# Nanobody recognition of a RelE/StbE family toxin

The target is an addiction module toxin of the RelE/StbE family from Alphaproteobacteria. The site considered here is mostly helical, with a contribution from a strand, and mixes hydrophobic and charged side chains.

Target sequence: MRLRYTRPAMIDLENVADYIGARSPQGARRVMQRIKTLIEQLQDQPSAGARTQDPPIRRLIALPYPYLIFYEITEAEIVIHAVRHGSRDPAAMPGQT

Starting nanobody sequence: EVQLVESGGGVVQPGRSLRLSCAASGFTIELTGMHWVRQAPGKGLEWIGNIGIFGIKEYNPSLKSLVTISRDDSTNTLYLQMNSLRAEDTAIYYCARLKAGNPDLGYWGKGTLVTVSS

A model of the two together, with the target as the first chain:
Amino acid sequence: MRLRYTRPAMIDLENVADYIGARSPQGARRVMQRIKTLIEQLQDQPSAGARTQDPPIRRLIALPYPYLIFYEITEAEIVIHAVRHGSRDPAAMPGQT
Amino acid sequence: EVQLVESGGGVVQPGRSLRLSCAASGFTIELTGMHWVRQAPGKGLEWIGNIGIFGIKEYNPSLKSLVTISRDDSTNTLYLQMNSLRAEDTAIYYCARLKAGNPDLGYWGKGTLVTVSS
């Protein structure tokens, strides 16, 4: 299946890389590589992420890092919608208001 | 110190192809948005496209059939491949590091001149 990143997802990814990179450049590379790898694995395993309360959105955790990847499976594509830090209650995502 | 140095410009005949390079130093291009922008004589800036985090590309719709953006992370170098060049492609070509959430906080190279002429 093809991957597509929405513009909000691209902004989220850059912000995550900047946030971590301000504290640890090597840490930013490790986290971003893990997120990339998991997203690419969705091409072979589209249903790896859990269903959310907002169909058709699914959620994948970038273990061992506390980042959540929100995506959708369409007929032709896996669409990455957001990447957020999971520091809060699982029902309340970072950056949701 | 952030530096962006464009090269590969010059005089080229219509219908030919040209590849421009942008050598980046002072930062790693892999984790940021890199852009190509051009300015034709007497015209405003025209955005050509970008390559962002994870190698994700976006192009100006009017140019996307004529150009390809790529990068080599091992040499920290950005490329612009231009095909089927026309006289209207005569411009100064700039590479830029622009932040996706705030494009006004960017670094620009000095540009390289491309002249398409018989």

Residues are numbered sequentially along each chain, not by an antibody convention. All structures and binding outcomes here are computational predictions, not measured results.

In the starting complex, the binder's CDR2 loop sets Ile53, Phe54 and Ile56 against a surface formed by target Tyr5, Met10, Leu13, Met32, Ile35 and Lys36. In CDR1, Glu30 makes a salt bridge with target Arg29, and Leu31 rests on target Met32. In CDR3, Lys99 pairs with target Asp18. Each mutant is made from and compared with the baseline, the best design up to that point.

## CDR3 and the helix bearing target Ile11

Ala100Leu is expected to help. Binder Ala100 contributes only backbone hydrogen bonds, to target Arg7 and Glu14. Leucine keeps the bond to Glu14 and lays its side chain across target Met10, Ile11 and Glu14. The gain probably comes from covering nonpolar surface that a methyl group cannot reach. Leu100 enters the baseline.

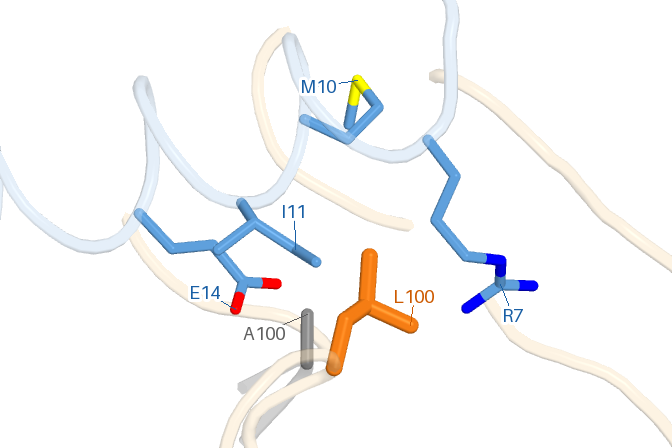
Ala100Leu, with the old side chain in gray, the new one in orange, and target Arg7, Met10, Ile11 and Glu14 in blue. Here and below, any dashes link polar atoms that lie close in one sampled model; some don't hold up in repeat predictions, and the text doesn't count them.

Leu98Val + Gly101Phe underperforms badly in silico and is discarded. In the baseline, binder Leu98 only grazes target Glu14, as binder Gly101 does target Ile11. The mutant cannot be placed reliably on the target, so there are no new contacts to interpret. Either substitution might disturb the shape of CDR3.

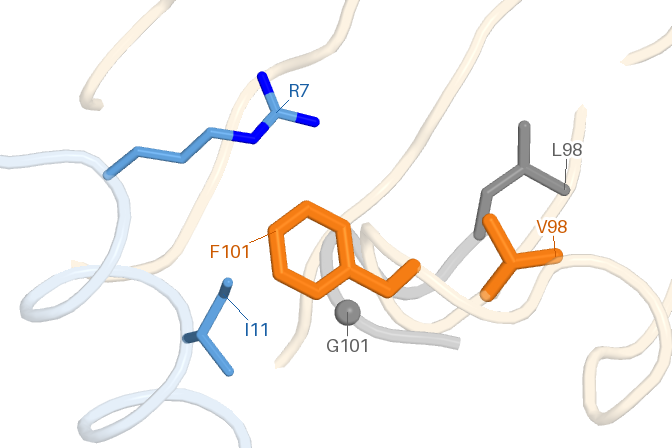
Leu98Val + Gly101Phe, shown with target Arg7 and Ile11.

## Contacts across the CDR loops

Thr28Pro + Ile56Val outperforms the baseline in silico, and both substitutions are kept. In CDR1, proline turns threonine's glancing contact with target Arg29 into real packing. In CDR2, the smaller valine meets target Tyr5 and Met10 just as isoleucine does. The closer contact and a stiffer CDR1 are plausible causes, but neither substitution is tested alone.

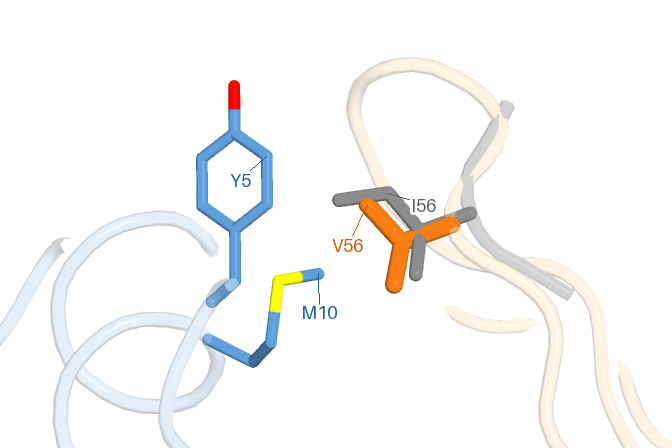
Ile56Val beside target Tyr5 and Met10.

Gly101Ser is expected to make little difference. Serine lies against target Ile11, which the binder's glycine hardly reaches, but a small polar side chain may have little to gain from a hydrocarbon neighbor. The baseline keeps glycine.

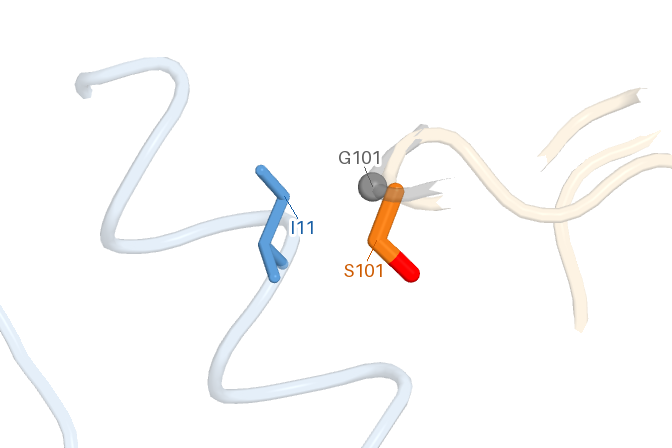
Gly101Ser next to target Ile11.

Gly33Leu + Leu100Trp is expected to hurt greatly and is dropped. Binder position 33, in CDR1, remains in marginal contact with target Glu14. At position 100, tryptophan still touches target Arg7 and Ile11, but gives up leucine's contacts with Met10 and Glu14, including the backbone hydrogen bond. Binder Lys99 now meets Glu14. The indole may be too large for leucine's place, although Leu33 could share the blame.

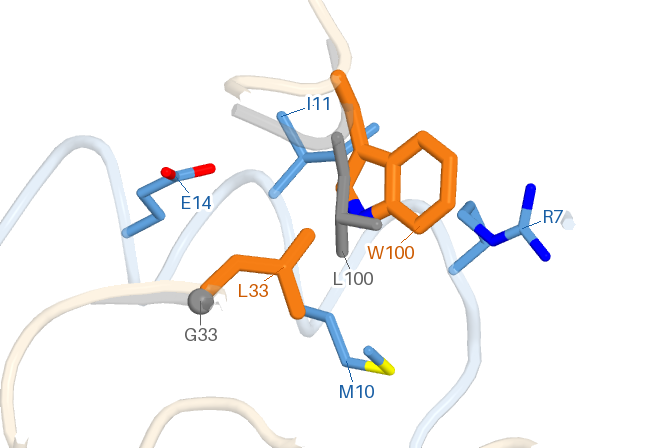
Gly33Leu + Leu100Trp with target Arg7, Met10, Ile11 and Glu14.

Ile53Leu + Phe54Gly + Glu58Trp underperforms by a wide margin in silico, leaving the baseline unchanged. In that baseline, binder Ile53 contacts target Leu13, Glu14 and Met32, and binder Glu58 forms a salt bridge with target Arg7. Binder Phe54 nestles among target Tyr5, Leu13, Met32, Ile35 and Lys36. The mutant has no dependable docking arrangement. Removing the aromatic ring is a likely cause, but the lost charge could also matter.

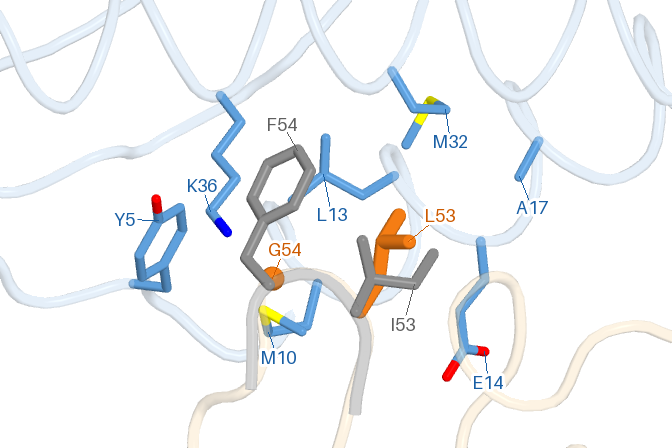
Ile53Leu + Phe54Gly, overlaid on the earlier design's pose, among target residues including Tyr5, Leu13, Met32 and Lys36.

Ile53Leu + Gly101Ser + Leu105Val is expected to help, and all three substitutions join the baseline. Binder Leu53 keeps isoleucine's partners, target Leu13, Glu14 and Met32, while Ser101 settles against target Ile11. Position 105 in CDR3 has no lasting target contact before or after. Since serine alone is about neutral, the gain may reflect a better fit at 53, an indirect effect from 105, or the combination.

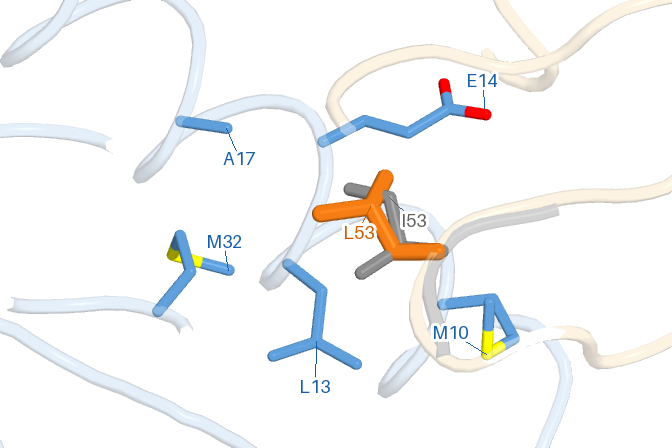
Ile53Leu amid target Met10, Leu13, Glu14, Ala17 and Met32.

## The surface around target Met10 and Glu14

Gly52Asn + Leu100Tyr + Ser101Arg underperforms severely in silico and is set aside. Binder Asn52 presses on target Met10, which glycine only brushes, and Arg101 maintains the contact with target Ile11. Tyr100 holds on to target Glu14 but loses Met10 and Ile11. Elsewhere, binder Leu53 leaves Glu14, and binder Val56 leaves target Tyr5 and Met10. Together the substitutions appear to loosen hydrophobic packing in both CDR2 and CDR3.

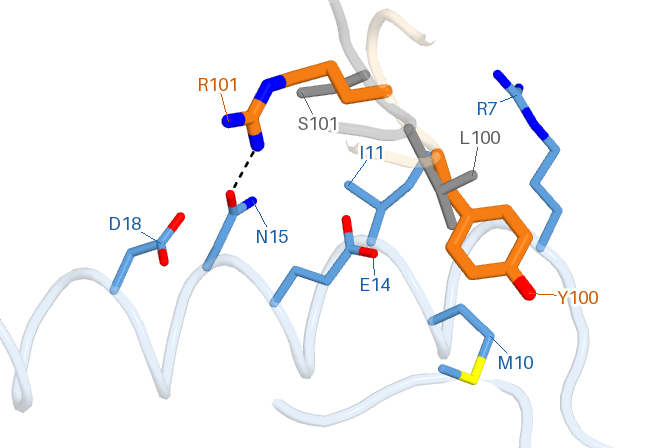
Leu100Tyr + Ser101Arg with target Arg7, Met10, Ile11, Glu14, Asn15 and Asp18.

Gly52Tyr + Arg97Tyr is expected to hurt and is not retained. Binder Tyr52 makes fuller contact with target Met10, while neither residue at 97 steadily engages the target. CDR3 contacts shift: Lys99 reaches target Glu14, Leu100 loses it, and Ser101 trades target Ile11 for hydrogen bonds to Glu14. The added polar contacts apparently fail to make up for what is disturbed.

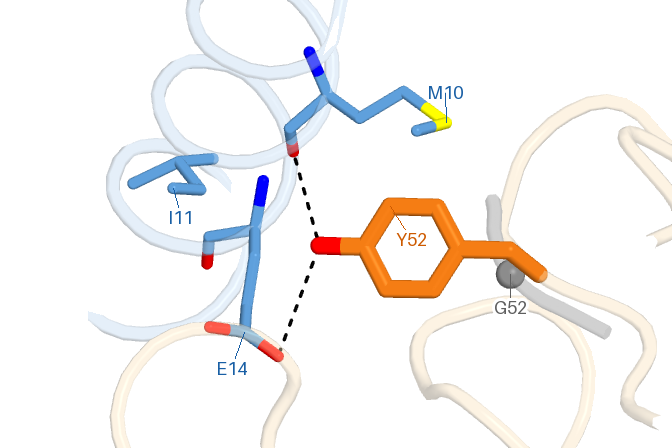
Gly52Tyr near target Met10, Ile11 and Glu14.

With Leu31Val + Val56Pro, the design greatly underperforms in silico, so the baseline stands. Binder Val31 keeps target Met32 and gains Ala17, but lacks leucine's contacts with Ala28 and Arg29. Pro56 lets go of target Tyr5 and Met10, and binder Leu100 loses its packing against target Glu14. A new salt bridge from binder Arg97 to target Asp18 does not rescue what looks like a less well covered surface.

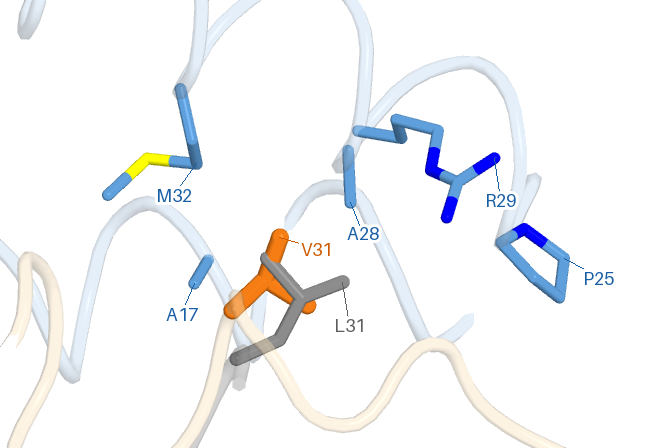
Leu31Val with target Ala17, Pro25, Ala28, Arg29 and Met32.

Gly52Gln + Leu53Met + Lys99Asn is expected to hurt substantially and is rejected. Binder Gln52 leans on target Met10, and Met53 adds target Ala17 to leucine's partners. Asn99 touches target Glu14, but being neutral it cannot preserve lysine's salt bridge to Asp18. Binder Leu100 and Ser101 also lose their packing with Glu14 and Ile11, respectively. Both the missing charge and crowding at 52 are reasonable suspects.

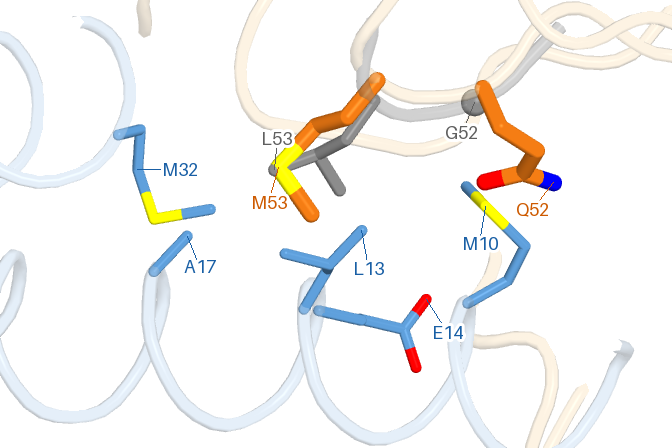
Gly52Gln + Leu53Met facing target Met10, Leu13, Glu14, Ala17 and Met32.

Gly33Ala underperforms in silico, and glycine stays. Either binder residue only skims target Glu14, yet with alanine, binder Leu53 gains target Ala17 and binder Ser101 loses target Ile11. Even a methyl group here may alter how the loops sit, an inference consistent with the earlier mutant containing Leu33.

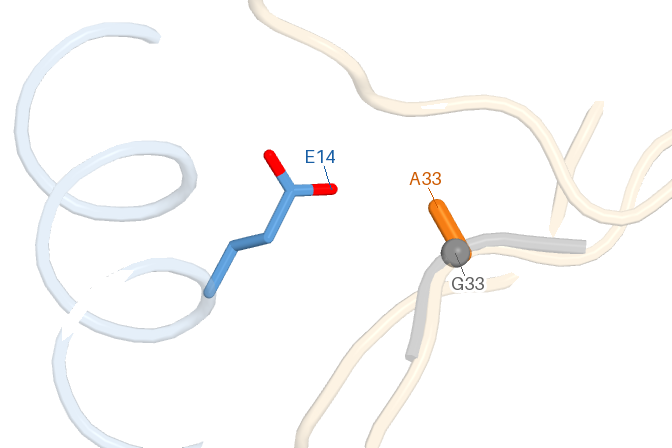
Gly33Ala beside target Glu14.

## Loop positions in CDR3 and CDR2

Asn102Asp performs about level with the baseline in silico and is not adopted. Neither side chain at this CDR3 position holds a contact with the target, so the new negative charge presumably finds no partner there.

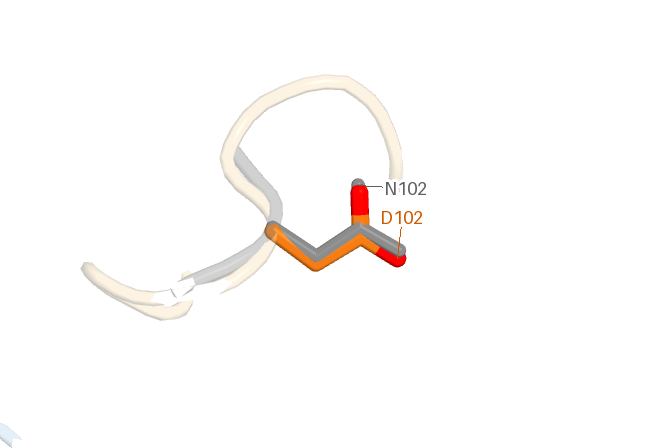
Asn102Asp, with no target residue near enough to draw.

Lys57Thr is expected neither to help nor to hurt appreciably, and lysine remains. This CDR2 position makes no persistent target contact in either form. Binder Ser101 loses its contact with target Ile11, again suggesting that this interaction is worth little by itself.

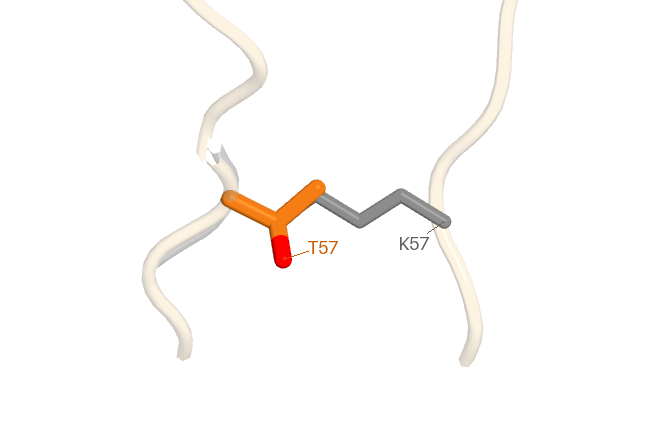
Lys57Thr, with no target residue within drawing range.

## CDR2 and the hydrophobic patch

Leu53Pro is expected to hurt severely and is discarded. Proline retains target Leu13 and Glu14 but exchanges Met32 for Met10, while binder Gly33 gains a backbone hydrogen bond to Glu14. Proline's short reach and constrained backbone probably suit this part of CDR2 poorly.

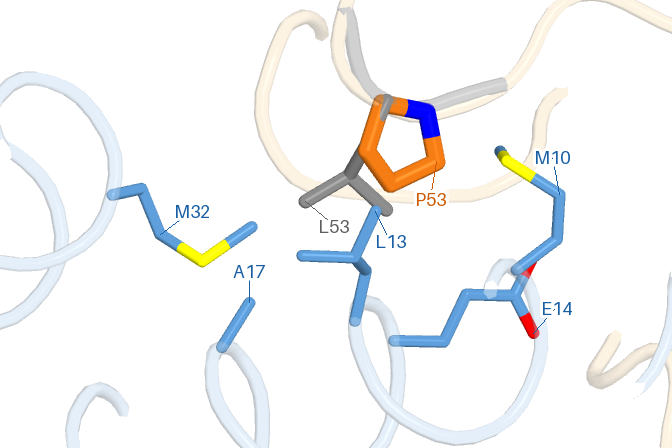
Leu53Pro among target Met10, Leu13, Glu14, Ala17 and Met32.

Leu53Pro + Lys99Arg + Val105Ile underperforms in silico and is not kept. Here binder Pro53 touches target Met32 as well as Met10, Leu13 and Glu14. Arg99 preserves the salt bridge to target Asp18 and adds a hydrogen bond to target Asn15, while position 105 still has no stable contact. The penalty is smaller than for proline alone, so one or both CDR3 substitutions may partly compensate.

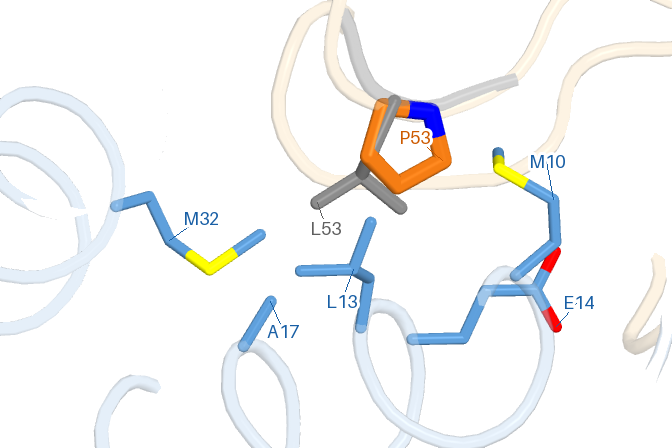
Leu53Pro in the combined mutant, with target Met10, Leu13, Glu14, Ala17 and Met32.

In silico, Gly52Ile underperforms heavily, and the baseline keeps glycine. Isoleucine makes closer contact with target Met10, but binder Lys99 replaces Leu100 in packing against target Glu14, and binder Ser101 parts from target Ile11. Every side chain tried at 52 gains Met10 while contacts are lost elsewhere. This single substitution suggests that glycine leaves needed room, or allows a backbone shape the others resist.

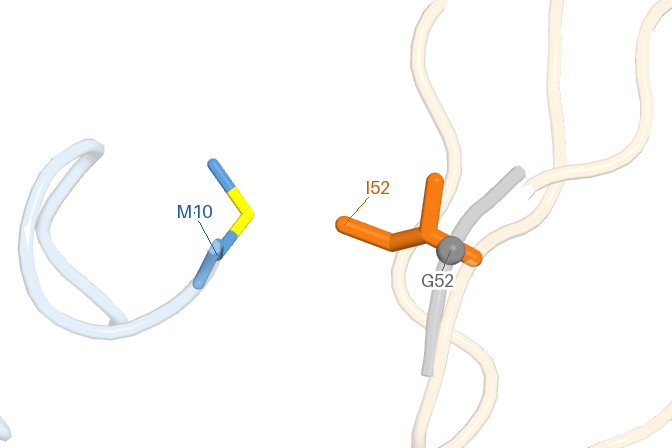
Gly52Ile next to target Met10.

Glu30Asp + Phe54Ile + Ser101Thr is expected to hurt a great deal and is dropped. The original binder residues supply, respectively, the salt bridge to target Arg29, the ring in the hydrophobic patch, and the contact with target Ile11. No trustworthy complex emerges for the mutant. Isoleucine may fail to fill the ring's space, though the shorter acid or the branched threonine could contribute.

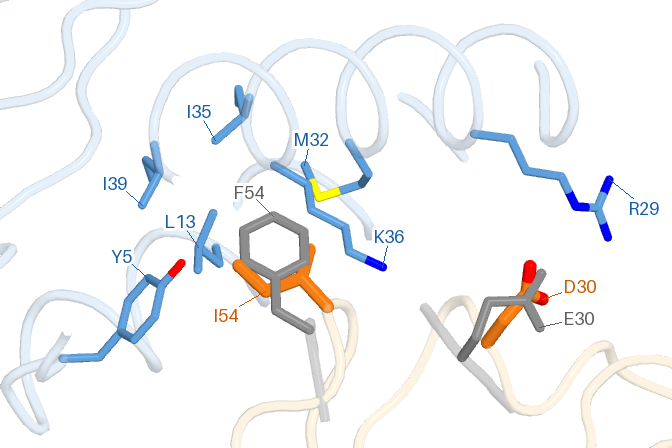
Glu30Asp + Phe54Ile with target Tyr5, Leu13, Arg29, Met32, Ile35, Lys36 and Ile39.

## The interface as a whole

The best design carries Thr28Pro + Ile53Leu + Ile56Val + Ala100Leu + Gly101Ser + Leu105Val. It far outperforms the starting nanobody in silico, and its interface is predicted with moderate confidence.

Its sequence: EVQLVESGGGVVQPGRSLRLSCAASGFPIELTGMHWVRQAPGKGLEWIGNIGLFGVKEYNPSLKSLVTISRDDSTNTLYLQMNSLRAEDTAIYYCARLKLSNPDVGYWGKGTLVTVSS

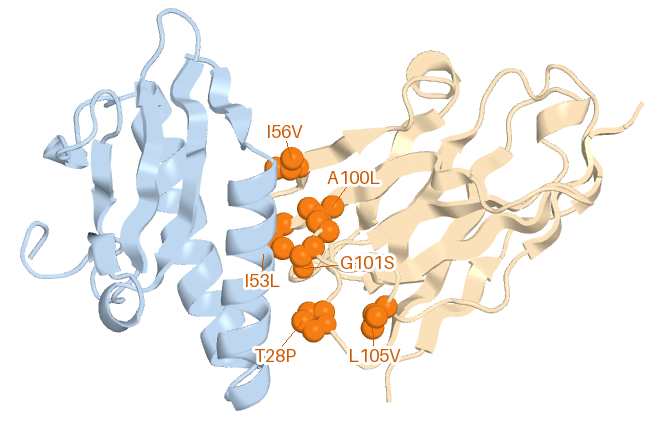
The whole final complex, with the target in pale blue, the binder in pale orange, and side chains that differ from the start as orange spheres.

The predictions favor a binder with closely fitted hydrophobic side chains in CDR2 and CDR3. Leucine at 100, covering target Met10 and Ile11 and keeping a backbone hydrogen bond to Glu14, is the only gain traced to a single substitution. In CDR2, the favored arrangement has phenylalanine at 54 in the hydrophobic patch, an aliphatic residue such as leucine at 53 against target Leu13 and Met32, and a branched one such as valine at 56 over target Tyr5 and Met10.

Around this center, the favored design has an acid at 30 for target Arg29 and a base at 99 for target Asp18, with binder Pro28 and Leu31 lying along the Arg29 helix. Support for these choices, and for those at 54 and 56, comes from contacts and combined mutants only.

The predictions argue against replacing binder Gly33 or Gly52 and against proline at 53. With less certainty, they also disfavor proline at 56, large aromatics at 100 or 101, and removal of the Phe54 ring. Positions 57 and 102 tolerate the substitutions tried. Overall, the predictions favor filling open hydrophobic surface without displacing contacts that the neighboring loops already make.